Scientist: The target is the MPN domain of UPF0758 protein LCA_0852 from Latilactobacillus sakei subsp. sakei: VVASSQMVGQRMIESLAGETQEQLLAVYLDVKNQIIQIKQLYLGTLNSSVAHPREVFKWAVQYSAAKFILVHNHPSGQLAPSTQDINFTKRIVNCGQLMGITCLDHLIIGSSQYLSLREEGYL

The starting nanobody, numbered sequentially along its chain, is: QVQLQESGGGLVQPGGSLRLSCAASGFTFSRSGMSWVRQAPGEGREWVSGIGYKAGFKDYADSVKGRFTIARDNVKNTLYLLMDSLKSDDTAVYYCAKSSNPWPSYSIGEFDSWGQGTQVTVSS

Colleague: All the structures and binding changes here are computational predictions, not experimental observations.

Scientist: What does the binder mutation pair D59K/Y106W do to target engagement?

Colleague: Predicted engagement is far weaker. In the parent sequence, CDR2 residue D59 forms a salt bridge with target R11, while CDR3 residue Y106 rests against target I35 and I38. Lysine may repel R11 and tryptophan may crowd the isoleucines, but the design has no reliable pose to show this.

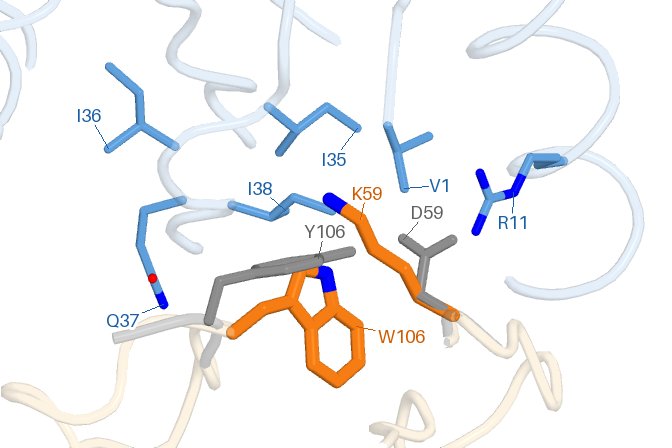
D59K/Y106W is overlaid on the parent's pose near target R11, I35 and I38, with old side chains gray, new ones orange and target residues blue. Each close-up shows one of several predicted models, with close polar atoms joined by dashes; the description keeps to bonds found in a majority of the models.

Scientist: Could F57R/Y106F cost the binder some of its grip?

Colleague: Yes, the modelled grip loosens greatly, leaving no dependable pose. F57 in CDR2 lies against target R11, M12 and I38, so arginine would put a charge beside two nonpolar residues and another arginine. Y106F only removes a hydroxyl, but its share cannot be separated.

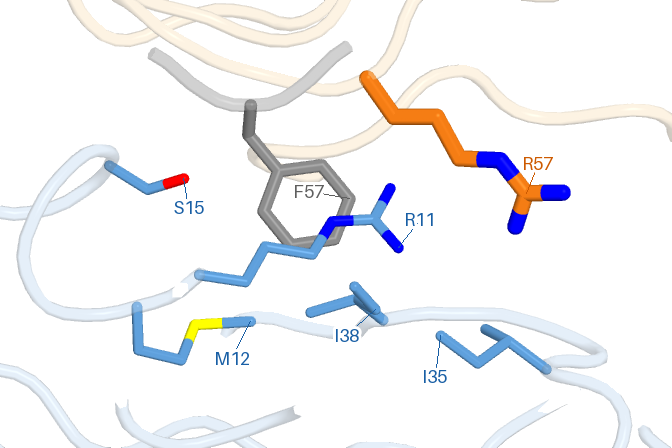
F57R is shown with target R11, M12, S15 and I38.

Scientist: Weaker or stronger: the binder with D59A/S105R?

Colleague: Much weaker in the prediction, and its placement is uncertain. Alanine cannot keep the salt bridge to target R11. S105 in CDR3 only grazes target Q37, so its contacts say little about arginine there.

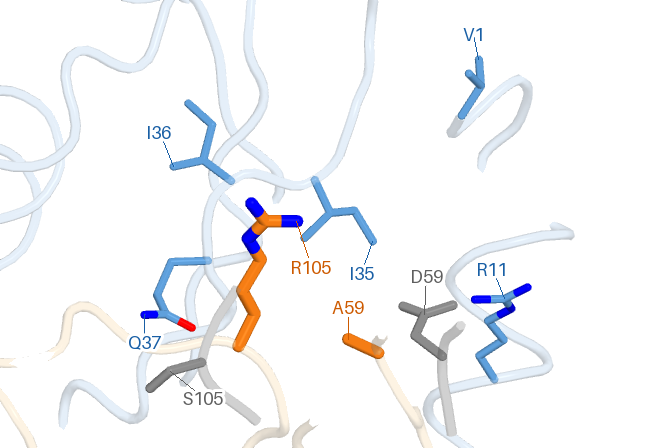
D59A/S105R is shown with target V1, R11 and Q37.

Scientist: Does G56S/Y106M improve affinity?

Colleague: No, predicted affinity drops sharply, with no trustworthy pose. G56 in CDR2 sits close to target R11, E14 and S15, where a side chain may not fit. Methionine may also cover target I35 and I38 less well than a flat ring.

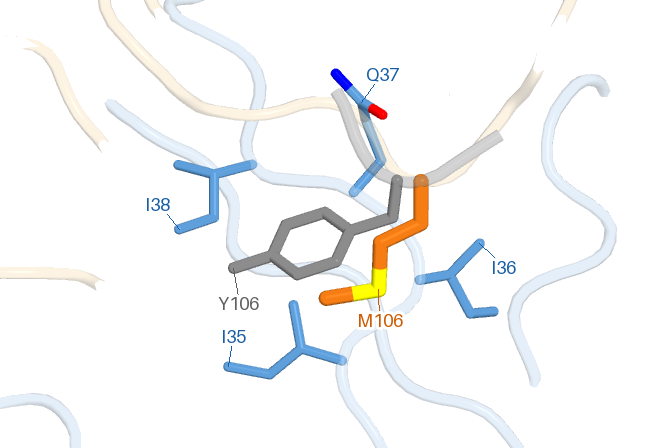
Y106M is shown with target I35, I36, Q37 and I38.

Scientist: Does G56H/D59W reduce binding?

Colleague: Yes, computed binding falls steeply. Histidine adds bulk beside the target helix, and tryptophan removes the charge that pairs with target R11. Without a credible pose, either remains a possible cause.

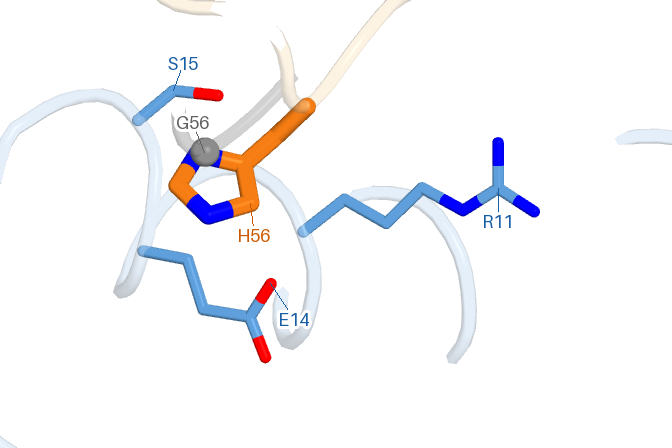
G56H is shown with target R11, E14 and S15.

Scientist: Does N101Q weaken or strengthen the association?

Colleague: It strengthens the predicted association and joins the parent sequence. N101 in CDR3 only brushes the target strand from Q37 to Q40. Glutamine, one methylene longer, hydrogen-bonds to the backbone of target I38 and Q40, so reach probably explains the gain. Binder E110 also gains a salt bridge with target K39, although binder Y53 and P104 lose hydrogen bonds to target Q23 and Q37, respectively.

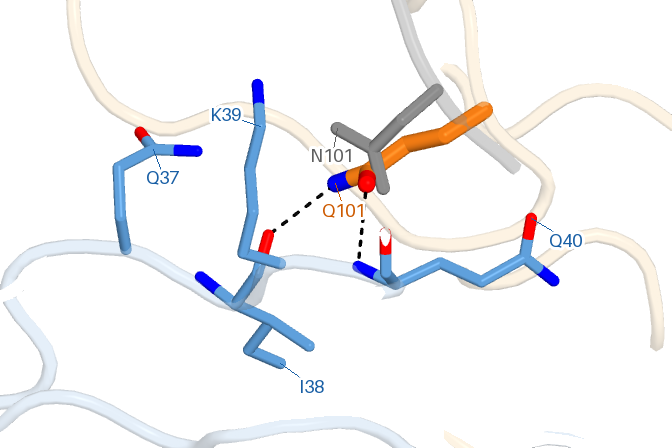
N101Q is shown with target Q37, I38, K39 and Q40.

Scientist: What consequence do you predict for Y53F/S105Y?

Colleague: Probably stronger engagement, and both mutations carry forward. In CDR2, Y53 hydrogen-bonds to target E19 and the S15 backbone, whereas phenylalanine simply packs against both. Y105 barely reaches target Q37 and K39, and framework residue D62 gains a hydrogen bond to target Q34. These contacts don't clearly explain the gain or assign it to either mutation.

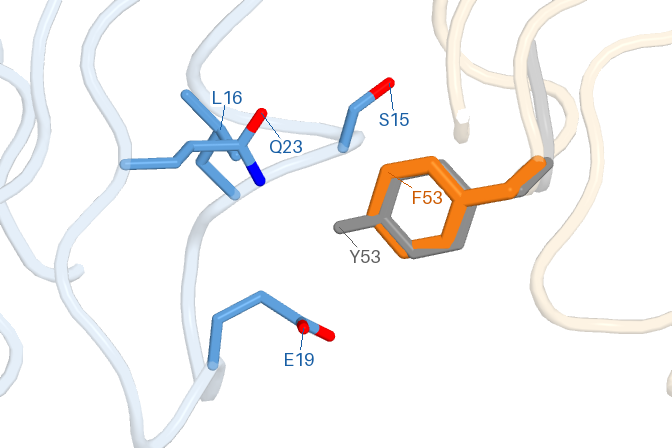
Y53F is shown with target S15, L16, E19 and Q23.

Scientist: Could G56K/W103L loosen the grip?

Colleague: Yes, the expected grip is far looser. W103 in CDR3 nestles among target M12, S15, L16, L25 and I38 and hydrogen-bonds to Q23. Leucine keeps only M12 and I38, probably underfilling this largely nonpolar patch. K56 gains contact with target E14, but its own effect is unresolved.

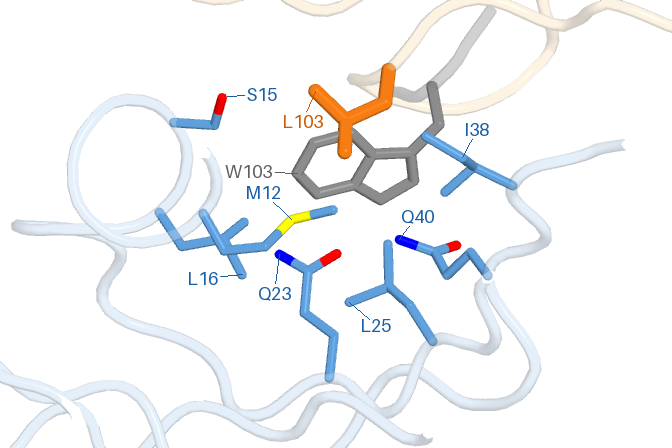
W103L is shown with target M12, L16, Q23, L25 and I38.

Scientist: Is the binder weaker or stronger with F53Y/Y106T?

Colleague: Far weaker by prediction, with no settled pose. F53Y restores a residue that earlier parents accommodate, which casts suspicion on Y106T without isolating it. Threonine is probably too short to replace a ring spanning target I35 through I38.

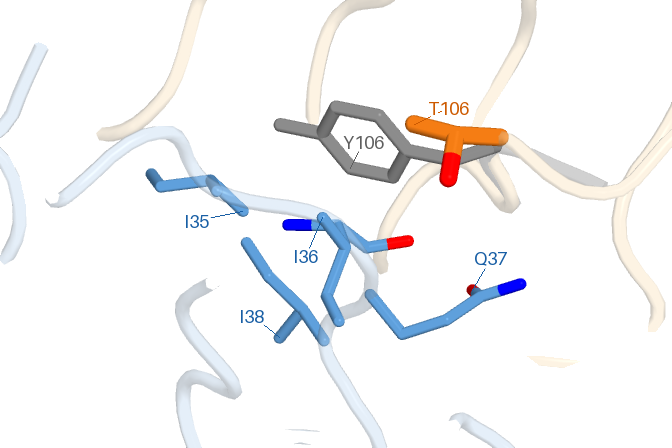
Y106T is overlaid on the parent's pose beside target I35, I36, Q37 and I38.

Scientist: Can you tell me whether G56K/D59Y improves affinity?

Colleague: It doesn't: computed affinity drops heavily, and the pose is uncertain. In this parent D59 only skims target R11 and I35, so a lost salt bridge cannot be assumed. The two larger side chains may instead disturb how CDR2 sits.

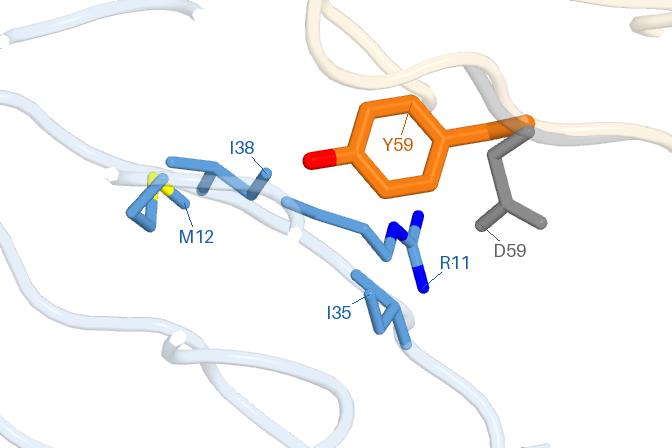
D59Y is overlaid on the parent's pose beside target R11, M12, I35 and I38.

Scientist: Does F57Q/W103L reduce binding?

Colleague: Yes, modelled binding is greatly reduced, with no convincing placement. Both parent rings cover target M12 and I38, so replacing them together probably dismantles much of the hydrophobic core of the interface.

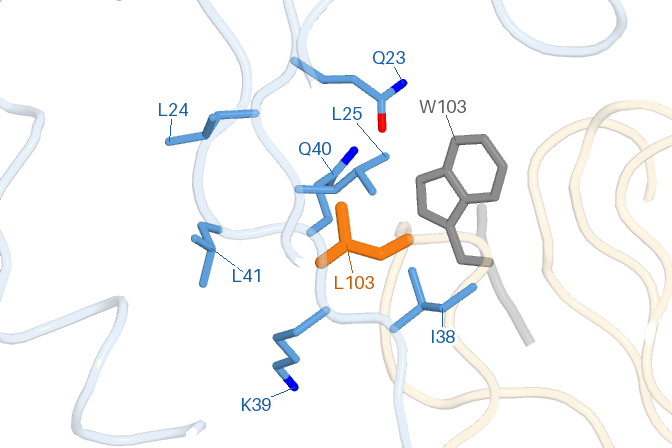
W103L is overlaid on the parent's pose beside target Q23, L25, I38 and Q40.

Scientist: Does F53I/Y105R weaken or strengthen the association?

Colleague: It is predicted to weaken it severely. Branched isoleucine may fit target S15 and E19 less well than a ring, and arginine would sit near the positive charge of target K39. No reliable pose supports either inference.

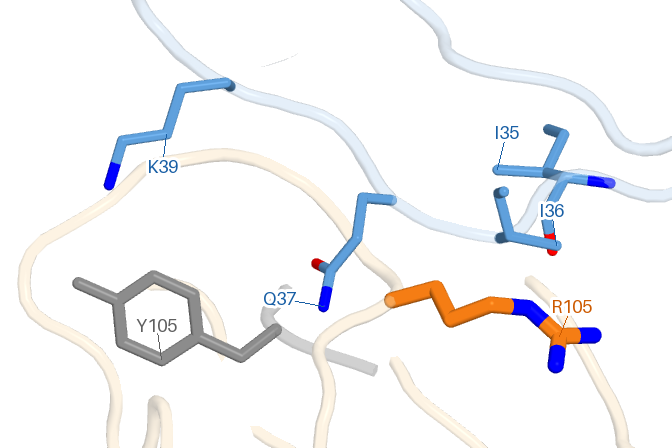
Y105R is overlaid on the parent's pose beside target I35, I36, Q37 and K39.

Scientist: What should F53Y/W103F do to engagement?

Colleague: Expect much weaker engagement. Y53 recovers its hydrogen bonds to target S15 and E19. F103 keeps most of the packing but lacks the indole NH, and the bond to target Q23 disappears, as does that between binder D62 and target Q34. Tryptophan's size and donor may both matter, though the reversion could contribute.

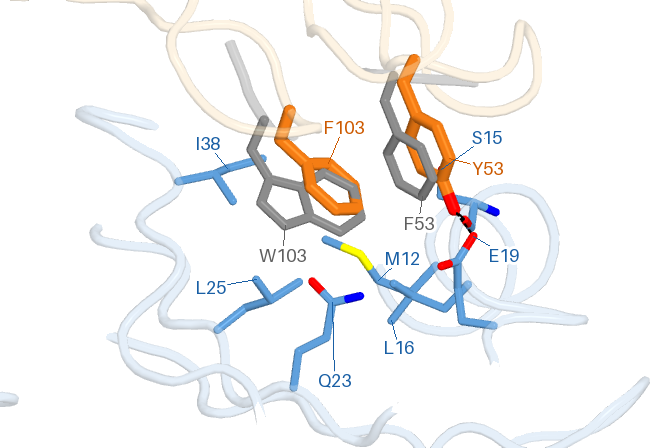
F53Y/W103F is shown with target M12, S15, E19, Q23 and I38.

Scientist: Could E110R cost the binder some grip?

Colleague: Yes, a great deal in the prediction, and no firm pose remains. E110 in CDR3 forms a salt bridge with target K39 and a hydrogen bond with target Y63. This mutation alone accounts for the loss, probably by turning attraction to K39 into repulsion.

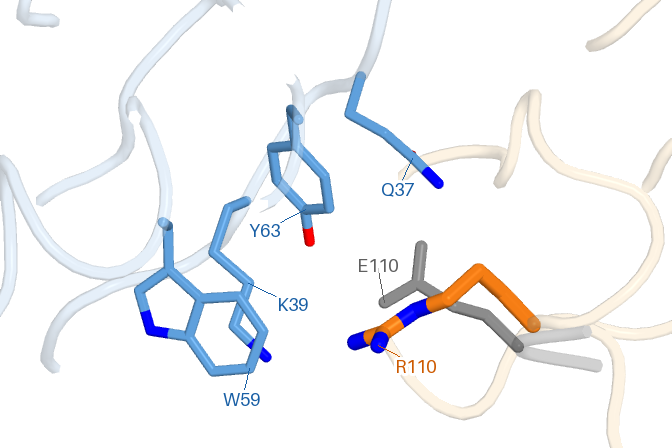
E110R is shown with target Q37, K39, W59 and Y63.

Scientist: Weaker or stronger with G52D/S107R?

Colleague: Far stronger, as modelled, and both mutations are kept. G52 in CDR2 has no consistent contact, whereas aspartate hydrogen-bonds to target S15, as the backbone of binder G56 now does too. In CDR3, R107 trades serine's hydrogen bond to target Q37 for packing against Q37 and Y63. Binder Q101 and Y105 gain some packing, while P102 and W103 lose some. Better anchoring of both loops may explain the gain, but neither mutation is isolated.

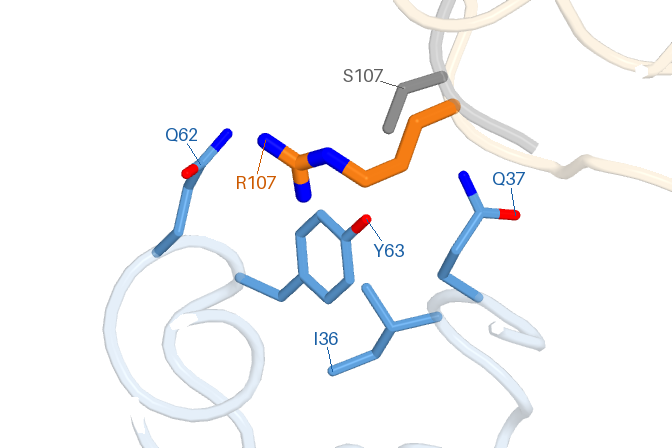
S107R is shown with target I36, Q37, Q62 and Y63.

Scientist: Which design ranks highest overall?

Colleague: The one carrying G52D/Y53F/N101Q/S105Y/S107R, predicted to bind far better than the start: QVQLQESGGGLVQPGGSLRLSCAASGFTFSRSGMSWVRQAPGEGREWVSGIDFKAGFKDYADSVKGRFTIARDNVKNTLYLLMDSLKSDDTAVYYCAKSSQPWPYYRIGEFDSWGQGTQVTVSS

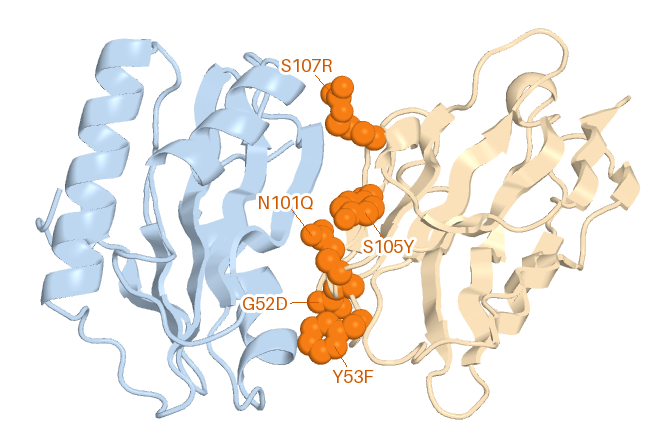
The final complex shows the target in pale blue and the binder in pale orange, with side chains that differ from the start as orange spheres.

Scientist: What does this target want from a binder?

Colleague: The predictions favor an aromatic core: binder F57 over target M12 and I38, W103 on the nonpolar patch with its bond to target Q23, and Y106 along target I35 to I38. Around it, they favor a glutamine at 101 that reaches the target backbone and an acid at 110 facing target K39, the two choices tested singly. As pairs, they favor D52 bonding to target S15 with R107 lying against target Y63, and F53 with Y105.

They disfavor reversing the charge at binder position 110. Designs that shrink W103 or replace G56, F57, D59 or Y106 also fare badly, though always with a second mutation, so keeping each is a precaution rather than a proven requirement.